# Side-chain swaps in a minibinder against a Marinobacter heme-binding protein

A leucine on a glutamate-rich helix marks this site on the target, a heme-binding protein from Marinobacter. The binder is a 65-residue minibinder.

Target sequence: MGSVRMQKFYRTTLAMTENATLQLLDLAVSNAQEAGFEAAIAIVDRSGTLQAFVRMQGAFLVSSELAQKKAITAVGMSAETIELEALLESAEPRVRDGLTKTADFTLVGGGVPLYINEVLVGGVGVSGGSEEQDQYCAKAVADRCEKLSSL

Starting binder: SYLKGVSPETYREFIRLVKKYTGSTSRKTVFDSARRMRIALAINKTPEDALKGFEKFLRKKYGVN

Predicted structure:
Amino acid sequence: MGSVRMQKFYRTTLAMTENATLQLLDLAVSNAQEAGFEAAIAIVDRSGTLQAFVRMQGAFLVSSELAQKKAITAVGMSAETIELEALLESAEPRVRDGLTKTADFTLVGGGVPLYINEVLVGGVGVSGGSEEQDQYCAKAVADRCEKLSSL
Amino acid sequence: SYLKGVSPETYREFIRLVKKYTGSTSRKTVFDSARRMRIALAINKTPEDALKGFEKFLRKKYGVN
């Protein structure tokens, strides 16, 4: 008889602190200012729950909702939203249609998953500039997030 | 392995494609590429189709035009 005496029913993982999410939010605001546009920025945790949010003065109102959708999609798919159309292209139409009709799902660029020590800890969404500007700002946040473990 | 549950042959082809299109097999590059490959594996019927979809993605991201 196999003798598995105990199954482990829990694990330890990483989650961002408020200090991390506020630092990342500040970086995103600074990058948008430097690039000359106003953004809404959302940071969500591993479960897609909002952890930090700002809408810069002058950002489009619609950007608030879209930034949150981008963040939720990015963590939910473990993928950059701008890359999802290409990654999903080989899926059968039923699979692709089902995914894109999921609540809080977007293919619009500017959503990037956040990792610390190769652990998915959340997602960031940036909306308000061009798709490329939003993506650049979100990617810079994710790059900084990966470096937080070095501190 | 960053791609749990795939055959050694599938993993080798994944690595070959990563090197071909990115020029690198560093830990970070393989980790980042594996995230994309896992999506391809989840949405395609076979590992062979997943590799084809993954290569098409790599061509769009890193290809010359």

All structures and binding changes here come from a computational model of the interface, and none is measured.

Initially, binder Ile39 (helix 2) and Phe57 (helix 3) rest on that leucine, target Leu87. Binder Ile43 meets target Leu88, Ala91 and Val95, and binder Phe31 lies against target Tyr115 and Glu118. Around them, binder lysines and arginines pair with target glutamates. Each round alters the parent, the best design so far, and only predicted improvements are carried forward.

## Round 1: R35Q

Versus the parent, the R35Q variant is predicted to be the stronger binder. In helix 2, binder Arg35 hydrogen-bonds to the backbone of target Ser78 and leans on target Tyr115, whereas glutamine only grazes them. The contacts do not explain the gain. R35Q is kept.

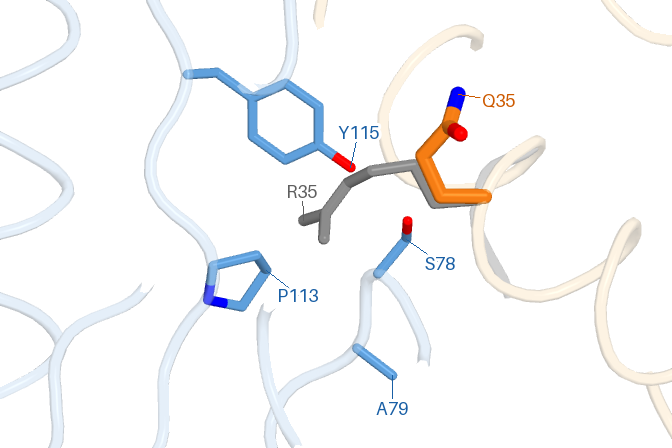
R35Q near target Ser78 and Tyr115, with the old side chain gray, the new one orange and target residues blue. Here and below, any dashes link polar atoms that lie close in one sampled model; a bond that most other predictions lack is treated as absent in the text.

## Round 2: R27Y/N44L/K45Y

The predicted effect of R27Y/N44L/K45Y is strongly unfavorable for binding. In the parent, Arg27 pairs with target Glu118, while loop residues Asn44 and Lys45 engage target Ser90 and Glu92. The variant cannot be placed reliably, perhaps because it sheds positive charge opposite an acidic surface.

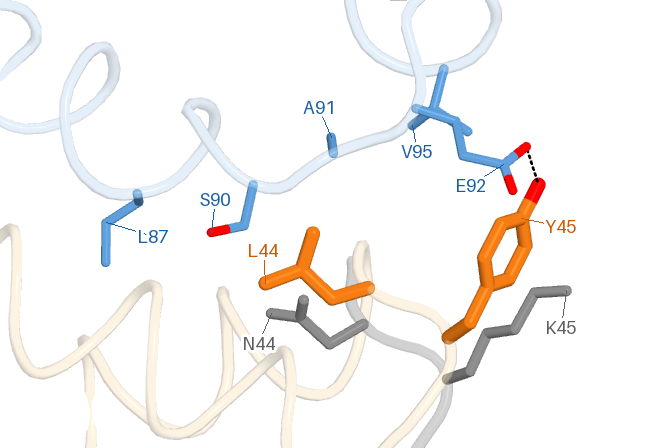
N44L/K45Y near target Ser90, Ala91 and Glu92.

## Round 3: R38E

With R38E, modelled binding weakens. Binder Arg38, in helix 2, only brushes target Ser78, and glutamate makes no lasting contact. So small a change suggests a longer-range cause, such as repulsion from the target's glutamates.

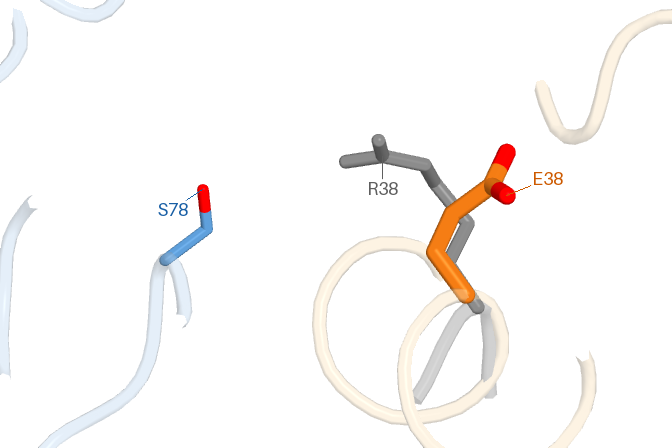
R38E beside target Ser78.

## Round 4: F31M/R36K/I43K

The F31M/R36K/I43K variant is predicted to bind far more weakly than the parent. These helix 2 swaps remove the ring on target Tyr115, replace the arginine bridging target Glu80 and Glu83, and put a charge where isoleucine meets target Leu88 and Val95. No dependable pose emerges, and the effects cannot be separated.

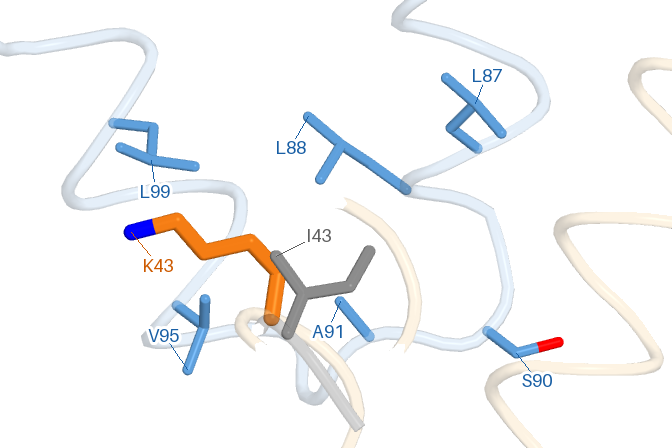
I43K near target Leu88, Ala91 and Val95.

## Round 5: F31R

F31R is computed to be very unfavorable for binding. Arginine gains a salt bridge to target Glu118 but gives up the ring's contact with target Tyr115. Binder Tyr2 and Lys28 also lose their partners, target Glu118 and Glu146. An added ion pair apparently cannot replace the fit of phenylalanine.

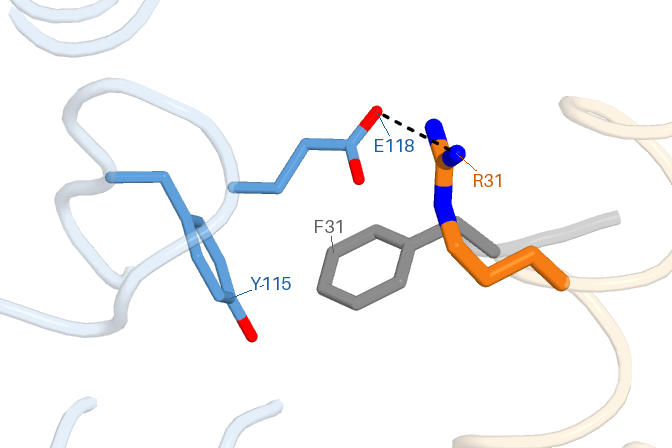
F31R beside target Tyr115 and Glu118.

## Round 6: Q35Y/I43Y/K45N

With Q35Y/I43Y/K45N, predicted binding falls sharply. Bulky rings replace the side chains facing target Ser78 and Leu88, and the lysine paired with target Glu92 is gone. Crowding along binder helix 2 is plausible, but the complex is too uncertain to show it.

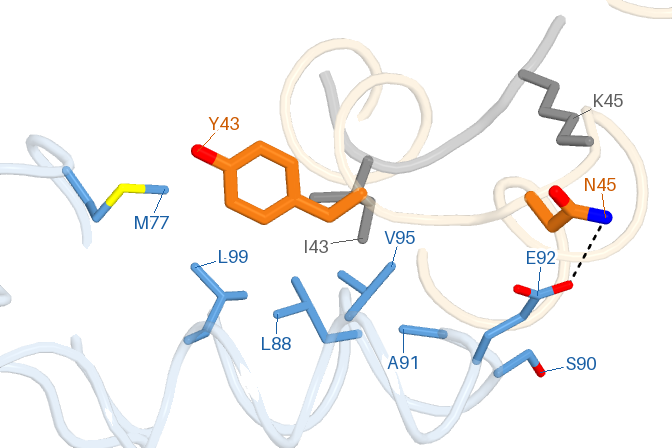
I43Y/K45N near target Leu88, Glu92 and Val95.

## Round 7: R38E/I43A/F57Y

Versus the parent, R38E/I43A/F57Y is expected to be much the weaker binder. Binder Ala43 leaves target Leu88 and Val95 but gains a backbone hydrogen bond to target Glu92. Binder Tyr57 adds a hydrogen bond to target Glu83, while binder Lys60 loses its salt bridge to target Glu89. R38E, unfavorable alone, probably contributes.

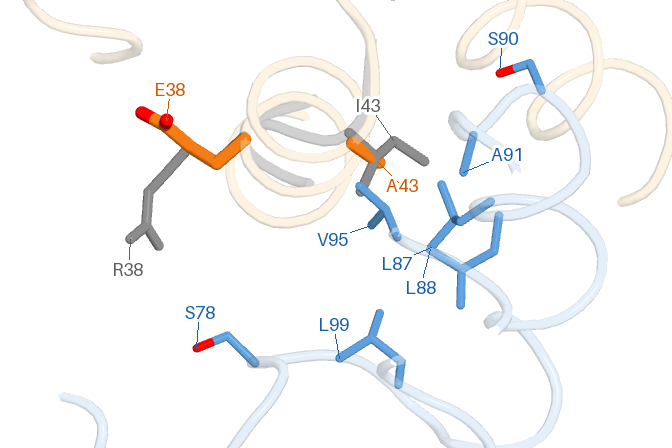
R38E/I43A with target Ser78, Leu88 and Ala91.

## Round 8: F31E/I43A/K61L

The modelled effect of F31E/I43A/K61L on binding is severely unfavorable. An acid replaces the ring beside target Glu118, binder position 43 shrinks, and helix 3 loses the lysine paired with target Glu83. Poorer charge matching is a likely factor, though no reliable pose confirms it.

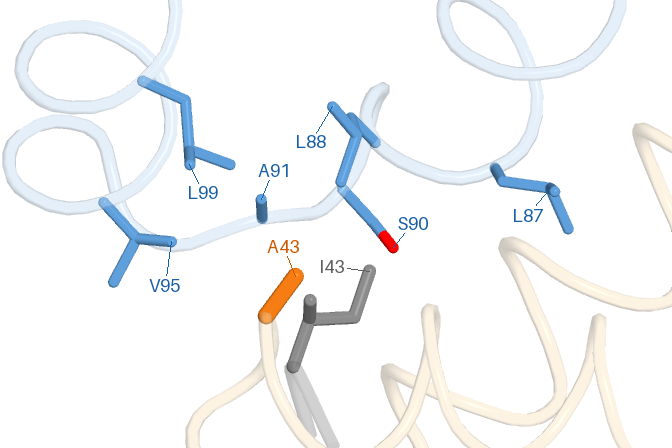
I43A near target Leu88, Ala91 and Val95.

## Round 9: F31Y

With F31Y, computed binding weakens greatly. Only a hydroxyl is added to the ring lying against target Tyr115 and Glu118, yet the binder's placement becomes uncertain. The spot may lack room for that group, or a partner to offset its burial.

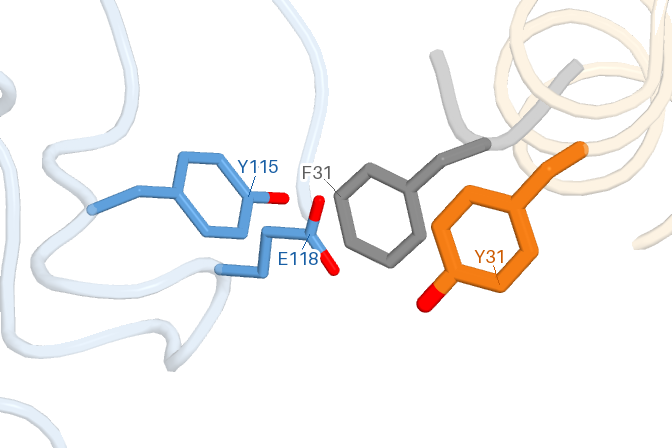
F31Y beside target Tyr115 and Glu118.

## Round 10: K28S

The K28S variant is predicted to be a weaker binder than the parent. Serine, short and neutral, drops the helix 2 salt bridge to target Glu146, and binder Ile39 slips off target Leu87. The lysine may help hold the helix in position.

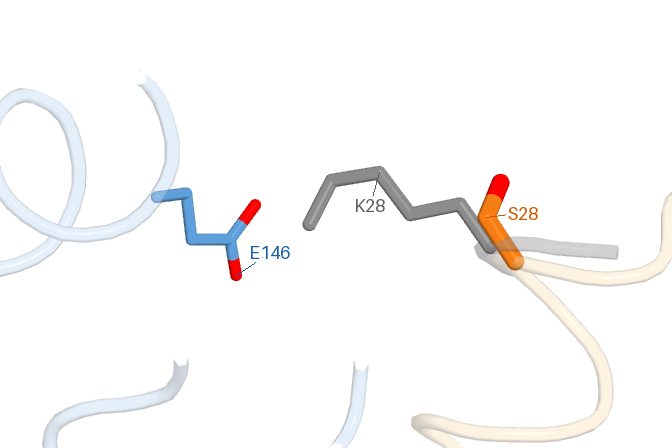
K28S opposite target Glu146.

## Round 11: Q35F

Q35F has a strongly unfavorable effect on predicted binding. Binder Gln35 only skims target Ser78 and Tyr115, and phenylalanine there yields no trustworthy pose. A rigid ring may not fit, so light contact need not mean spare room.

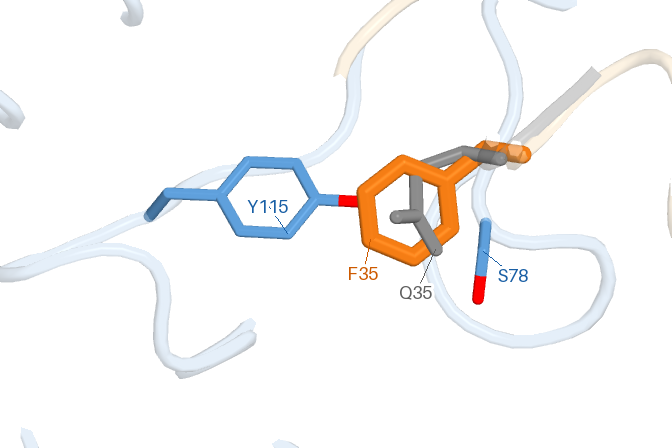
Q35F near target Ser78 and Tyr115.

## Round 12: I43Q

With I43Q, binding is expected to weaken. Glutamine still rests on target Leu88 and Ala91 but no longer on Val95, and binder Ile39 picks up target Ala79. The likely cost is holding a polar amide against a nonpolar patch.

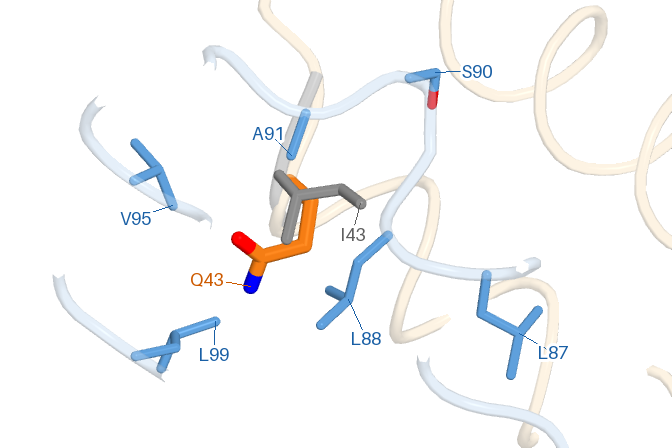
I43Q near target Leu88, Ala91 and Val95.

## Round 13: S33N/I39V/K56L

Versus the parent, S33N/I39V/K56L is modelled as the stronger binder. The smaller Val39 keeps target Leu87 and adds Met77. Binder Phe57 gains target Ala86, although binder Arg36 loses target Glu80. Binder positions 33 and 56 make no persistent contact in either design. Valine may let the helices seat better, but no swap is isolated. All three are kept.

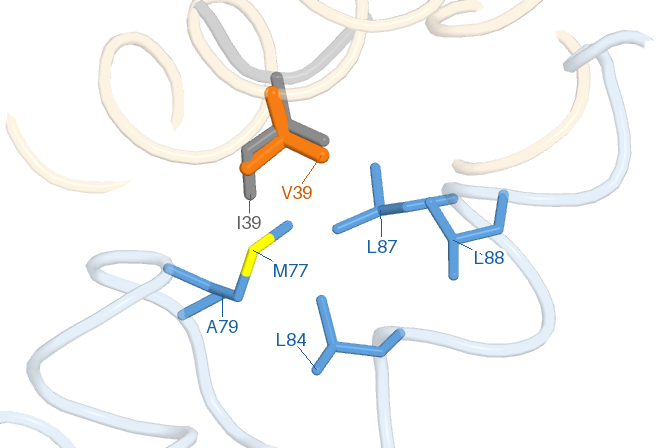
I39V near target Met77 and Leu87.

## Round 14: K28L/V39T/I43A

The computed effect of K28L/V39T/I43A is highly unfavorable for binding. Leucine forfeits the salt bridge to target Glu146, and the more polar threonine keeps target Leu87 but loses Met77. Alanine again trades side-chain packing for a backbone hydrogen bond. The lost bridge, echoing K28S, is one plausible cause.

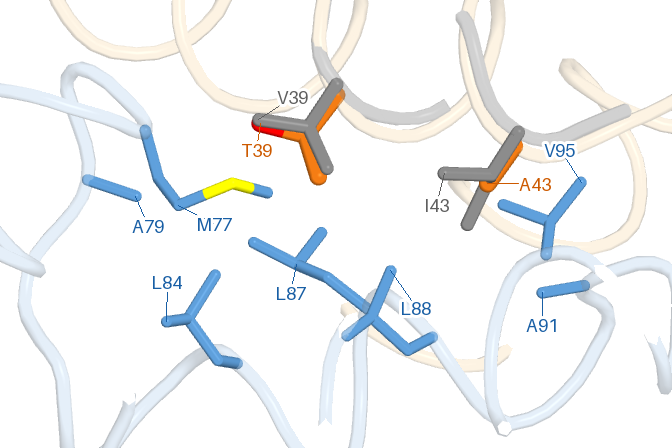
V39T/I43A with target Met77, Leu87 and Ala91.

## Round 15: Y2K/Q35I/F57L

With Y2K/Q35I/F57L, predicted binding declines. The binder's N-terminal loop loses its hydrogen bond and packing with target Glu118. Binder Ile35 settles on target Ser78 and Tyr115, possibly displacing binder Phe31, which leaves that tyrosine. Binder Leu57 retains the old ring's partners, so the contacts point more toward the other swaps.

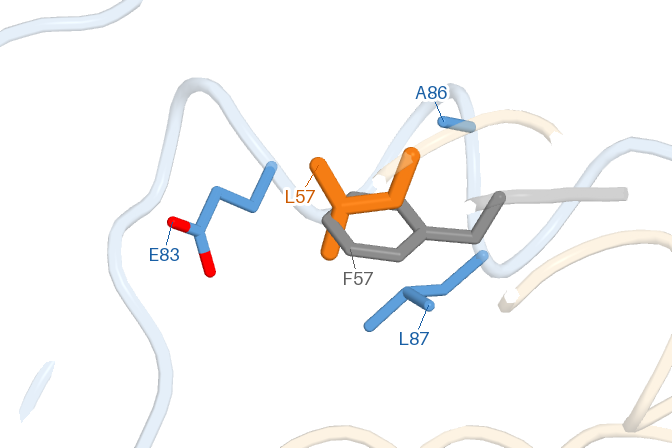
F57L against target Glu83, Ala86 and Leu87.

## Round 16: Y2M/N44Q/F57E

The Y2M/N44Q/F57E variant is expected to bind far less well than the parent. It alters the loop residues hydrogen-bonded to target Glu118 and Ser90, and replaces the ring on target Glu83, Ala86 and Leu87 with an acid. Repulsion is plausible, but the pose is unresolved.

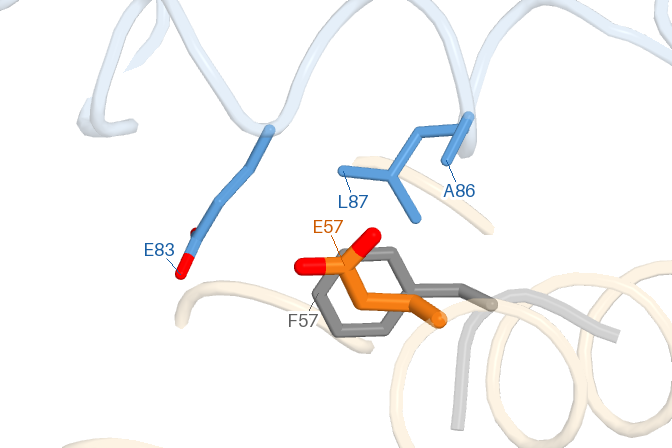
F57E near target Glu83, Ala86 and Leu87.

## Round 17: G53A/F57Y/K61F

G53A/F57Y/K61F is predicted to be very unfavorable for binding. In binder helix 3, Ala53 makes only glancing contacts, Tyr57 hydrogen-bonds to target Glu83 but leaves Ala86, and Phe61 lies on target Ile82 and Glu83. This helix loses its salt bridges to target Glu83 and Glu89, which the new packing apparently fails to repay.

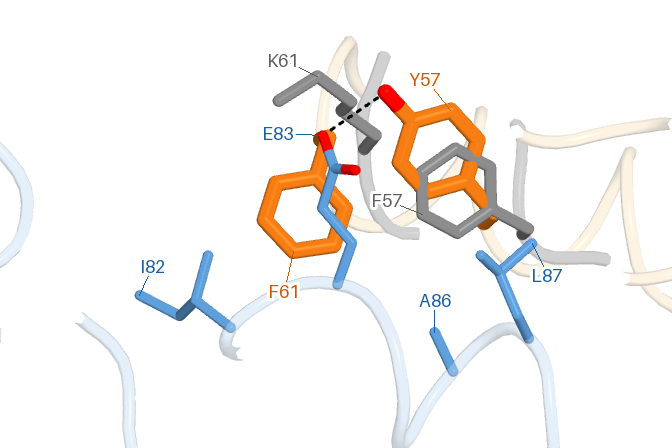
F57Y/K61F with target Ile82, Glu83 and Leu87.

## Round 18: I43A

With I43A alone, modelled binding holds about steady. Alanine keeps target Ala91, loses Leu88 and Val95, and forms a backbone-to-backbone hydrogen bond with target Glu92, whose salt bridge to binder Lys45 disappears. Gains and losses may cancel, suggesting that the earlier setbacks containing I43A owe more to its companion swaps. The parent retains Ile43.

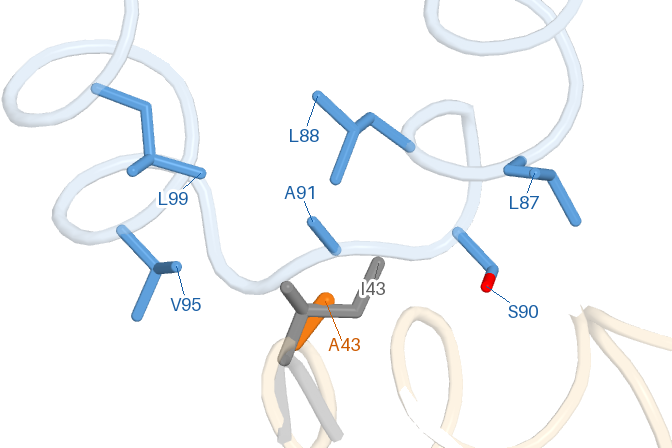
I43A near target Leu88, Ala91 and Val95.

## Round 19: N44S/G53Y/F57W

Versus the parent, N44S/G53Y/F57W is computed to be a far weaker binder. Serine loses the loop's hydrogen bond to target Ser90, against which binder Tyr53 now rests. Binder Trp57 keeps the old ring's partners, but binder Val39 leaves target Met77. Extra bulk on helix 3 may shift the binder.

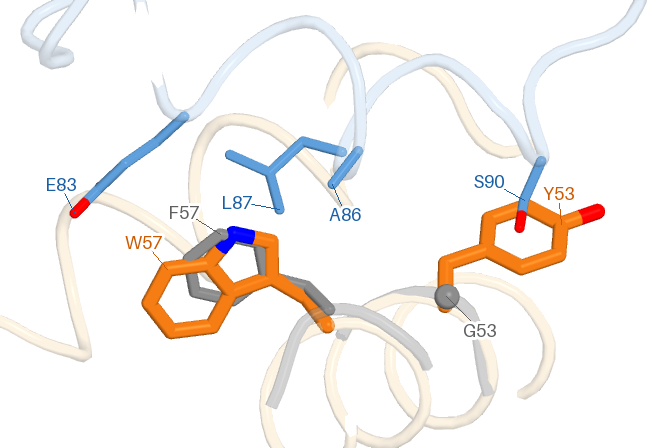
G53Y/F57W with target Glu83, Leu87 and Ser90.

## The final design

The best design is S33N/R35Q/I39V/K56L, from rounds 1 and 13. It is predicted to bind far better than the start, with a confidently modelled interface.

Final binder: SYLKGVSPETYREFIRLVKKYTGSTSRKTVFDNAQRMRVALAINKTPEDALKGFELFLRKKYGVN

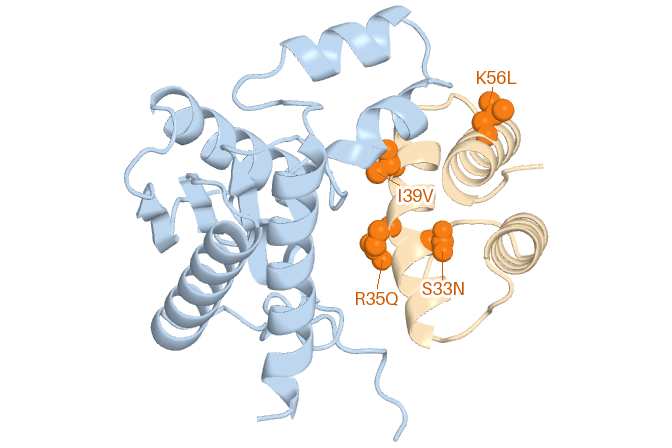
The final complex, with the target pale blue, the binder pale orange and the side chains changed from the start as orange spheres.

## What this target wants from a binder

The predictions favor a nonpolar contact surface of modest bulk. Binder position 31 prefers phenylalanine against target Tyr115 and Glu118, where even tyrosine fares badly. Binder Val39 and Phe57 cover target Met77, Ala86 and Leu87, although neither position is varied alone. Binder position 43 accepts isoleucine or alanine better than polar glutamine, while position 35 prefers glutamine to arginine or phenylalanine.

Around this surface, the predictions favor positive charge: binder Arg27, Lys28, Arg36, Lys45, Lys60 and Lys61 all pair with target glutamates, with the most direct support for Lys28. The best design also retains hydrogen bonds from binder Tyr2 and Asn44 to target Glu118 and Ser90. The modelled outcomes argue against adding acids near the site, trading salt bridges for hydrophobic contacts, or crowding the interface with larger rings.